The target is a pentatricopeptide repeat-containing protein from rosids.

Target sequence: MTSRNLITWTAMISALGLHGYAHEALGRFREMELWGFKPDRMAFIAVLTACRHGGLVREGMELFERMRRSYGVEPEMDHYHCVVDLLAKDGHSREAEKMIASMPFPPDAIIWRSFLAGCMRQGTAKDQPVGHNKFG

Starting minibinder: MSPEIRARLEKKLAPIKKRFAKRAAPIWADYLKNKGSGEAYARFIREMGEAADDFFPEEGPYVRAAEEEAAQ

This is the structural model for those sequences.
């Protein structure tokens, strides 16, 4: 039973995500749910981090909604950091903006840095004042 | 990092985070009010980037001290 308590499941999910096994981390999370364990804030951090590392945007967003609606776990800054980074890094800057706008508390500097980095990668700053390609 | 070390770090960072939040809020509000303008977007990117660039050097020493404590 030791491998089936919430702390043990969370550690396993975290380890899988950190080593690049994002789909396996998702599978272990779903297995934890099937065993009847109610995921808490740390379990969601672990699985959302795995999604962020693996670029699993659809899966991460589904988990974030399930966290809120199915489990009643209120997202905290760390959860928002995961989903904003996941969205922005994968080119979904408009969805990241909507996520930030939905936050019930002020975004911290980490959130804004992640969002801005995504915007710069997408070239959404092409109307910046030093746009040398105005050659035109 | 242990919960105790994290709690002490959060307490030390609180005033820095509060100053950042007060600076960032009007920048974000101005962007939302003027959304759809390339000038508003460019201003937002510049000003929020400057806010973050000022924040992280101020935060860094506390984070490094907490990480050093956790490694002992």
């Amino acid at each position: 039973m030791t491998s089936r308590n919430l702390i043990t499941w969370t550690a396993m999910i975290s380890a899988l995500g950190l080593h690049g096994y994002a789909h396996e981390a998702l599978g272990r999370f779903r297995e934890m749910e099937l065993w009847g364990f109610k995921p808490d804030r740390m379990a969601f951090i672990a699985v959302l981090t795995a999604c962020r590392h693996g670029g699993l945007v659809r899966e991460g967003m589904e988990l974030f909604e399930r966290m809120r609606r199915s489990y009643g776990v209120e997202p905290e800054m760390d959860h928002y950091h995961c989903v904003v980074d996941l969205l922005a890094k994968d080119g979904h800057s408009r969805e990241a903006e909507k996520m930030i706008a939905s936050m019930p508390f002020p975004p911290d500097a980490i959130i804004w840095r992640s969002f801005l980095a995504g915007c710069m990668r997408q070239g959404t700053a092409k109307d910046q004042p030093v746009g040398h390609n105005k050659f035109g | 990092m242990s919960p105790e070390i994290r709690a002490r770090l959060e307490k030390k960072l609180a005033p820095i985070k509060k100053r950042f939040a007060k600076r960032a809020a009007p920048i974000w509000a101005d962007y939302l009010k003027n959304k759809g303008s390339g000038e508003a977007y460019a201003r937002f990117i510049r000003e929020m980037g400057e806010a973050a660039d000022d924040f992280f050097p101020e935060e860094g020493p506390y984070v490094r001290a907490a990480e050093e404590e956790a490694a002992q």

All structures and binding effects here are computed, not measured.

## Round 1

What is the effect on binding of substituting F to I at binder position 55?

Prediction: Strongly negative. In the starting design, our initial reference, F55 on helix 2 rests against the target's A109. The variant has no reliable pose, suggesting that the smaller, branched isoleucine cannot replace the ring.

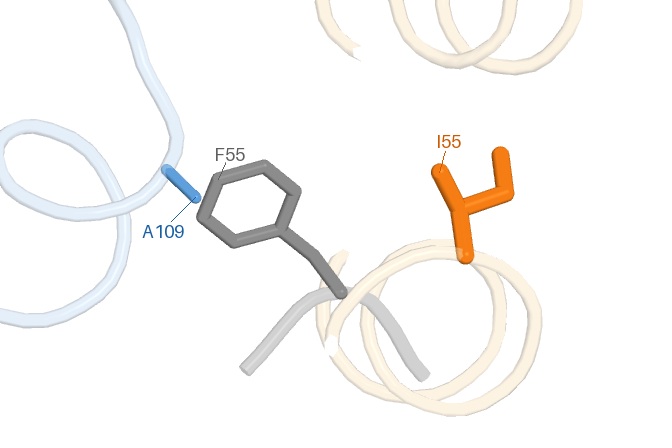
F to I at 55 near A109, overlaid on the reference pose, with the old side chain gray, the new orange and target residues blue. Here and below, any dashes link polar atoms that lie close in one sampled model; the text follows the consensus of the predictions, so the two can differ.

## Round 2

With Y to G at position 41 and G to N at 49, is the variant a poorer binder than the reference?

Prediction: Yes, much poorer. On helix 2, Y41 grazes the target's C119 and A125, and G49 its L116. No dependable pose remains. Glycine may loosen the helix, or asparagine may crowd L116; the effects cannot be separated.

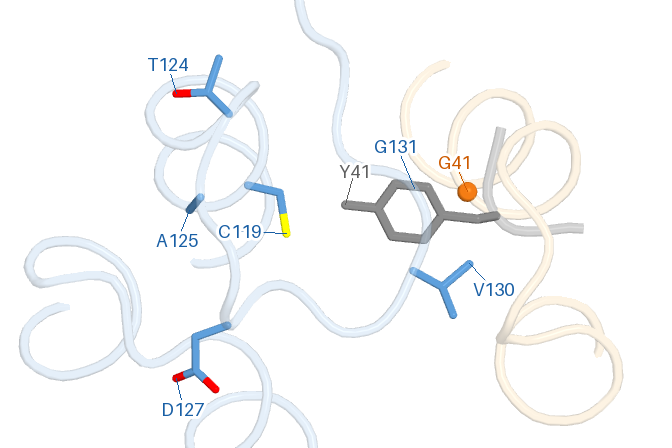
Y to G at 41, near the target's C119, T124 and A125.

## Round 3

How does binding shift, if at all, with F to Y at position 20?

Prediction: Sharply downward. F20, on helix 1, lies against the target's D108, A109 and W112. With tyrosine the pose becomes uncertain, perhaps because the added hydroxyl lacks room or a hydrogen-bond partner.

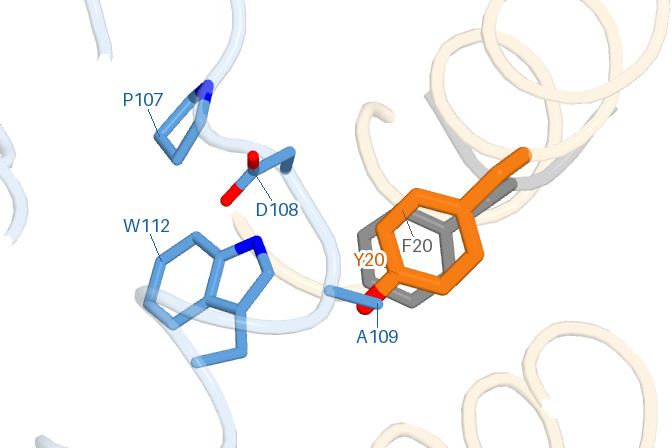
F to Y at 20, near the target's D108, A109 and W112.

## Round 4

Would combining F to Y at position 20 with Y to F at 41 improve on the reference?

Prediction: No, a major setback. Neither F20's packing nor Y41's light contacts has a trustworthy counterpart in the variant. Tyrosine at 20 does comparable damage alone, so this reveals little about phenylalanine at 41.

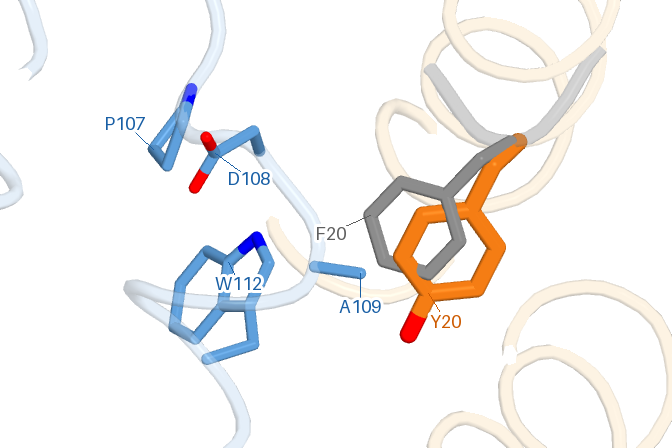
F to Y at 20, overlaid on the reference pose near the target's D108, A109 and W112.

## Round 5

Up, down or flat: binding after Y to L at position 41?

Prediction: Up. Where tyrosine only brushes the target's C119 and A125, leucine packs against C119 and T124, suggesting that a compact hydrophobic group fits better. The binder shifts: its A21 reaches P106 and its I45 gains L116 and M120, although F55 and F56 lose contacts. This becomes the reference.

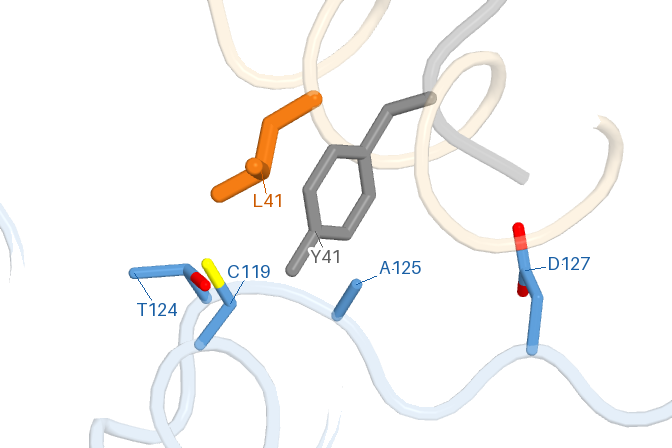
Y to L at 41, near the target's C119, T124 and A125.

## Round 6

Should I prioritize E to P at position 4?

Prediction: No, binding falls steeply. Neither residue holds a steady target contact, yet the pose moves, and the binder's L41 loses C119 and its A52 loses a backbone hydrogen bond to R113. Proline may disturb helix 1, an indirect effect at most.

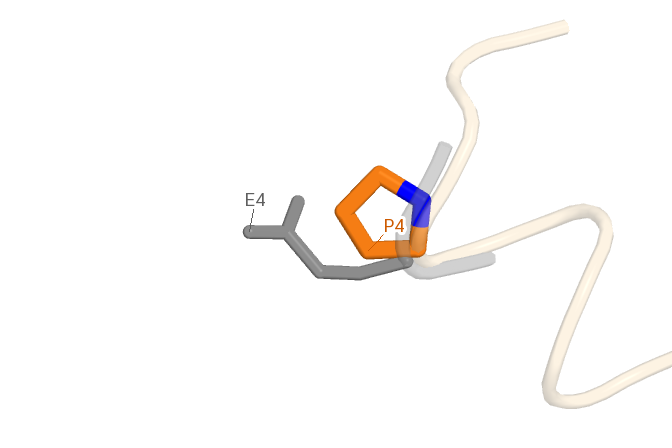
E to P at 4, with the old binder overlaid on the new pose and no target residue nearby.

## Round 7

What is the effect of A to S at position 29 together with A to V at 52?

Prediction: Positive. Position 29 has no steady target contact either way. On helix 2, A52 touches the target's R113 and hydrogen-bonds to it through the backbone; valine gives up that bond but packs against both W112 and R113. As the pose shifts, the binder's F55 and F56 recover their lost contacts, while L41 leaves C119. Valine's extra nonpolar bulk is a plausible cause, though untested alone. Both substitutions enter the reference.

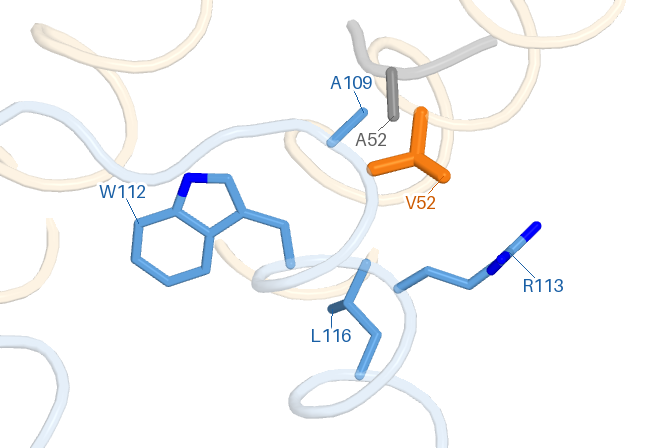
A to V at 52, near the target's W112 and R113.

## Round 8

Is the variant with I to P at position 45 a poorer binder than the reference?

Prediction: Yes, poorer. I45 packs against the target's L116 and C119, whereas proline merely skims L116. It probably also strains helix 2, where F55 and F56 lose packing as the pose shifts.

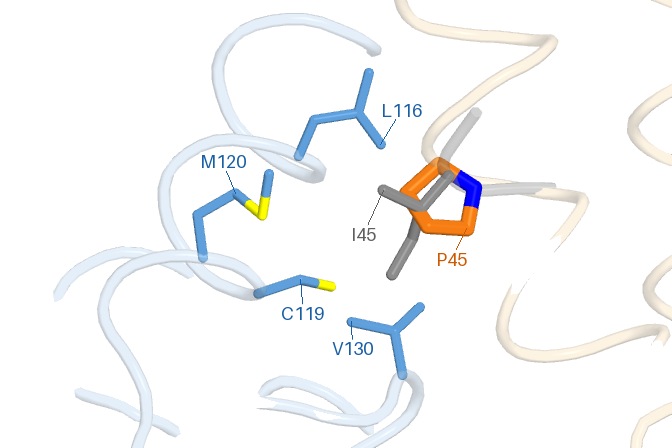
I to P at 45, near the target's L116, C119 and M120.

## Round 9

How does binding shift with M to V at position 48?

Prediction: Far downward. M48, on helix 2, lies across the target's W112 and L116. Valine yields no credible pose, likely because it lacks methionine's reach and flexibility.

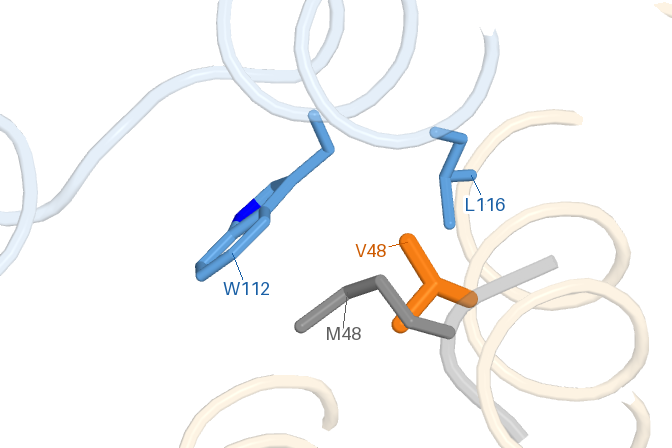
M to V at 48, near the target's W112 and L116.

## Round 10

Would W to F at position 28 plus V to L at 52 improve on the reference?

Prediction: No, a setback. W28, on helix 1, spans the target's E97, I100, A101 and W112; the smaller phenylalanine misses E97. Leucine at 52 adds A109 to valine's contacts, but the binder moves, its F20 losing D108, F55 losing A109 and F56 losing I110. This round alone cannot apportion the loss.

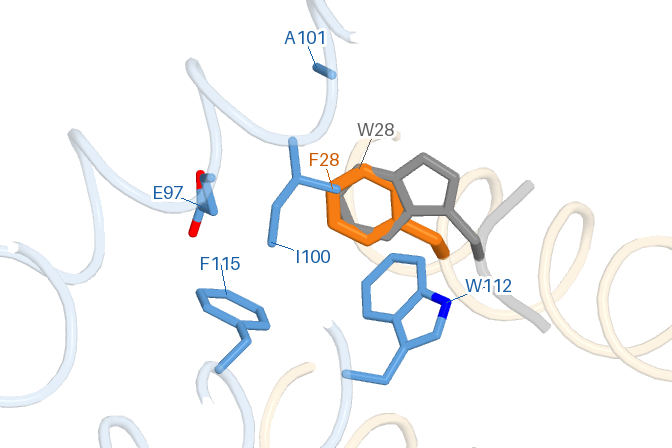
W to F at 28, near the target's E97, I100, A101 and W112.

## Round 11

Up, down or flat: binding after F to V at position 44?

Prediction: Down, by a lot. F44, on helix 2, nestles against the target's W112, F115 and L116. Valine scarcely reaches W112, presumably leaving this hydrophobic patch unfilled. The shifted pose also breaks the salt bridge from binder K35 to target E97.

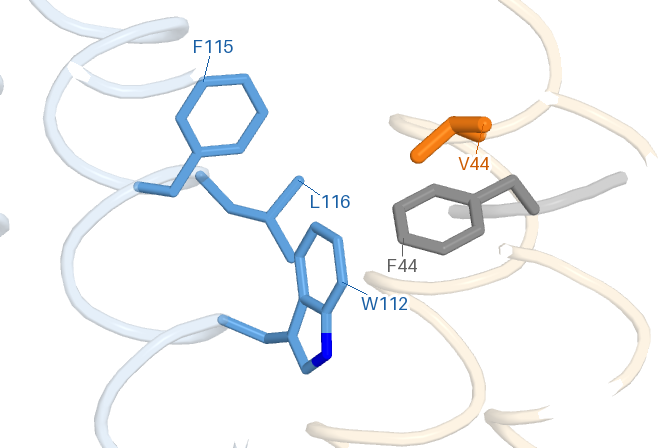
F to V at 44, near the target's W112, F115 and L116.

## Round 12

Should I prioritize P to E at position 3?

Prediction: No, binding falls. Neither residue, at the start of helix 1, steadily touches the target. The binder's V52, F55 and F56 each lose some packing, but the contacts do not explain why.

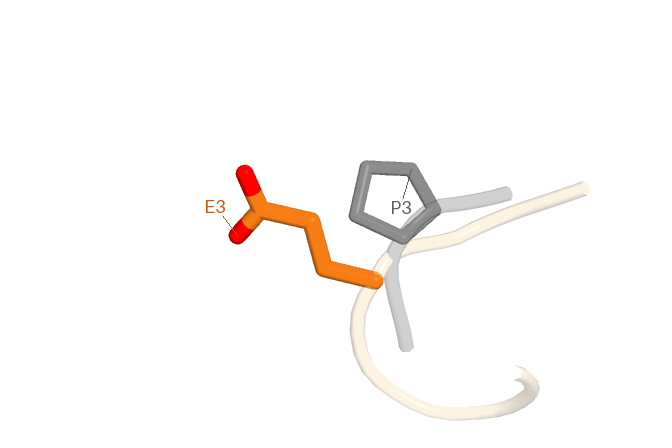
P to E at 3, with no target residue nearby.

## Round 13

What is the effect of F to Y at position 44 with F to W at 55?

Prediction: Strongly negative. Both new rings keep their partners on the target: W112, F115 and L116 for position 44, and A109 for 55. However, the binder's Y31 loses its hydrogen bond to E97. Burying a hydroxyl at 44 may be costly, or tryptophan may be too bulky; neither is isolated.

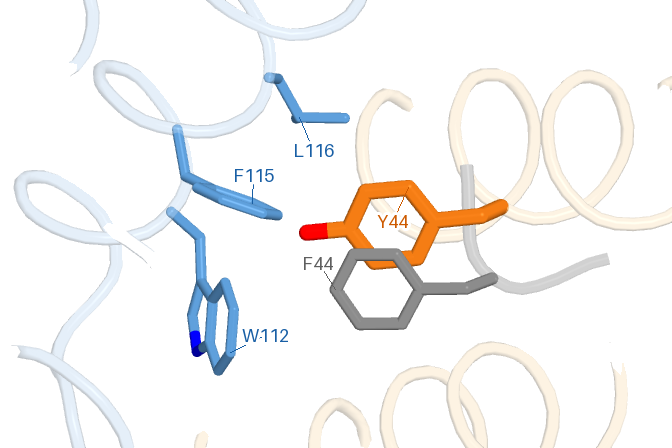
F to Y at 44, near the target's W112, F115 and L116.

## Round 14

With Y to S at position 31 and M to V at 48, is the variant a poorer binder?

Prediction: Yes, far poorer. Y31, on helix 1, packs against and hydrogen-bonds to the target's E97, while M48 covers W112 and L116. The variant has no reliable pose. Serine is probably too short to reach E97, but valine at 48 is damaging enough alone to account for this.

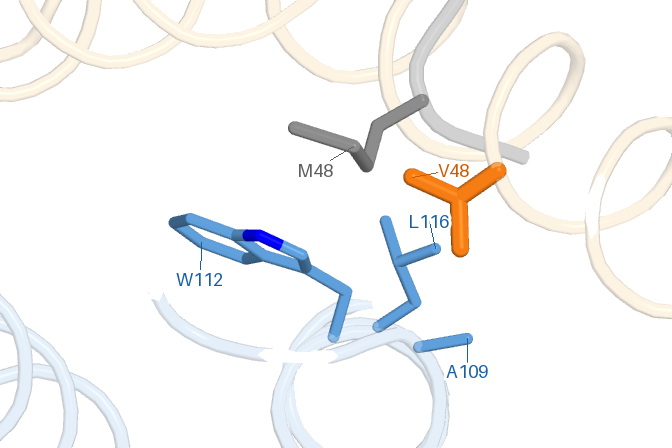
M to V at 48, overlaid on the reference pose near the target's W112 and L116.

## Round 15

How does binding shift with V to L at position 52 alone?

Prediction: It hardly shifts. Leucine keeps the target's W112 and R113 and adds A109, so extra contact need not help. The reference keeps valine. This points to phenylalanine at 28 as the likelier problem in round 10.

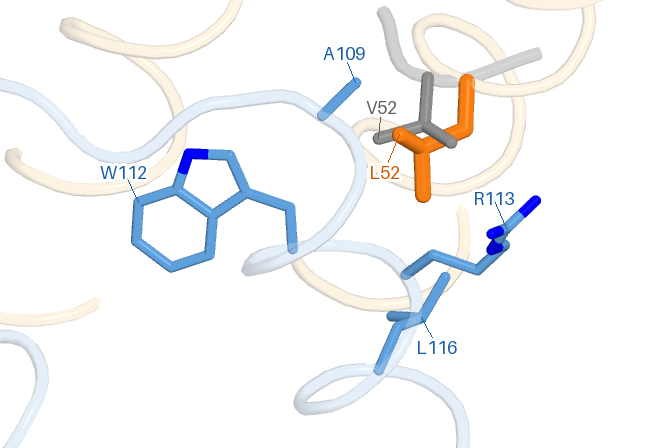
V to L at 52, near the target's A109, W112 and R113.

## Round 16

Would I to L at position 45 plus F to Y at 56 improve on the reference?

Prediction: No, a step back. Leucine keeps the target's C119 but loses L116. At 56, on helix 2, tyrosine keeps A109 and R113 but loses I110. Each gives up a hydrophobic partner, so either could contribute.

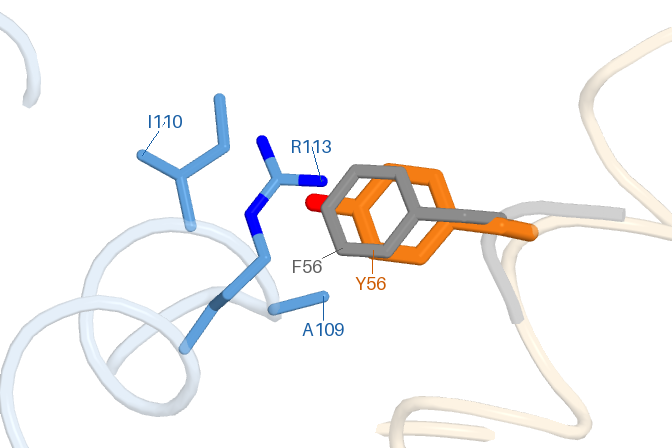
F to Y at 56, near the target's A109, I110 and R113.

## Round 17

Up, down or flat: binding after G to W at position 49?

Prediction: Sharply down. Glycine only grazes the target's L116, while tryptophan presses on L116, A117 and M120. The binder shifts, its F20 losing D108, V52 losing W112 and F55 losing A109. The large ring seems to act as a wedge where the helices need to sit close.

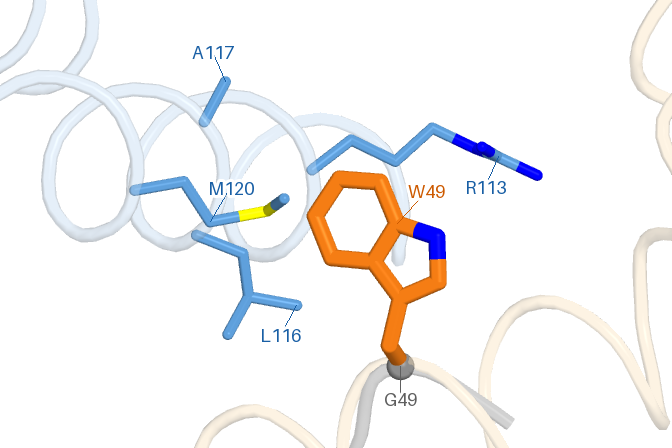
G to W at 49, near the target's L116, A117 and M120.

## Round 18

Should I prioritize F to E at position 44?

Prediction: No, binding drops heavily. The ring that covers the target's W112, F115 and L116 is gone, and no convincing pose remains. A carboxylate is probably costly to bury among these nonpolar side chains.

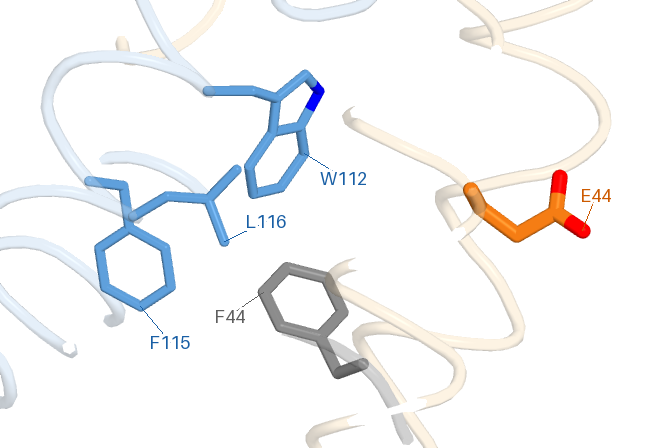
F to E at 44, overlaid on the reference pose near the target's W112, F115 and L116.

## Round 19

What is the effect of P to E at position 57?

Prediction: Positive. Neither residue has a steady target contact, so the interface offers no direct explanation. Glutamate may suit helix 2 better than proline, steadying the neighboring F55 and F56. This becomes the reference.

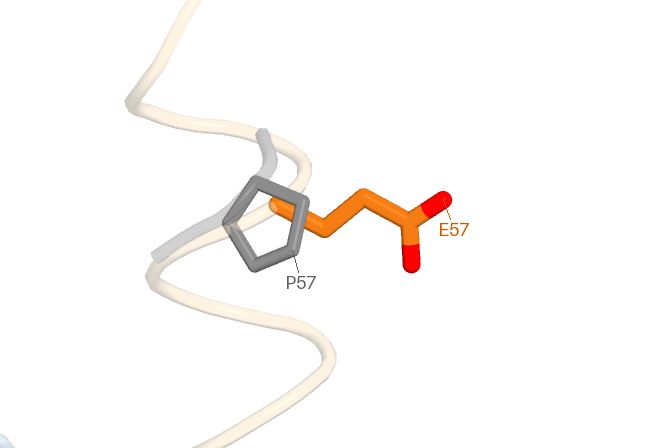
P to E at 57, with no target residue nearby.

## The best design and what the target favors

The best design carries A to S at 29, Y to L at 41, A to V at 52 and P to E at 57. It has a confidently modelled interface and is predicted to bind far better than the starting design.

Final sequence: MSPEIRARLEKKLAPIKKRFAKRAAPIWSDYLKNKGSGEALARFIREMGEAVDDFFEEEGPYVRAAEEEAAQ

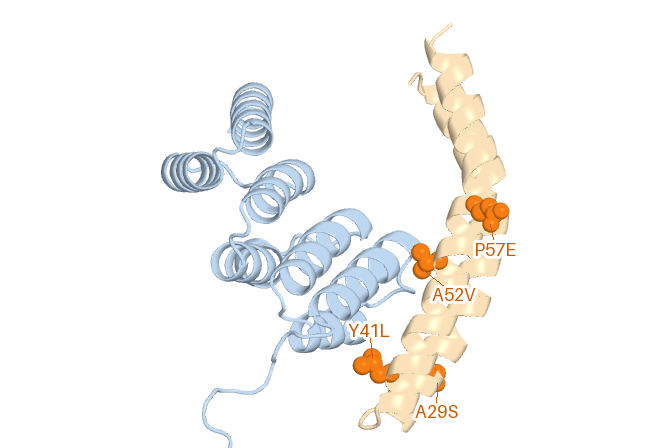
The final complex, with the target pale blue, the binder pale orange and substituted side chains as orange spheres.

The predictions favor close hydrophobic packing around the target's W112, which the binder's F20, W28, F44, M48 and V52 all touch. They prefer phenylalanine at 20 and 44, long, flexible methionine at 48, valine or leucine at 52, and probably tryptophan at 28. Around this core, the binder's I45 covers L116 and M120, F55 covers A109, and F56 covers A109, I110 and R113. Its Y31 and K35 supply a hydrogen bond and a salt bridge to E97, though neither is tested alone. Leucine is preferred to tyrosine at 41, even though its packing does not persist in the final model.

The predictions disfavor a hydroxyl at binder position 20, charge at 44, smaller branched residues at 44, 48 or 55, and bulk at 49. Proline is best judged site by site: it is disfavored at 4, 45 and 57, but preferred to glutamate at 3.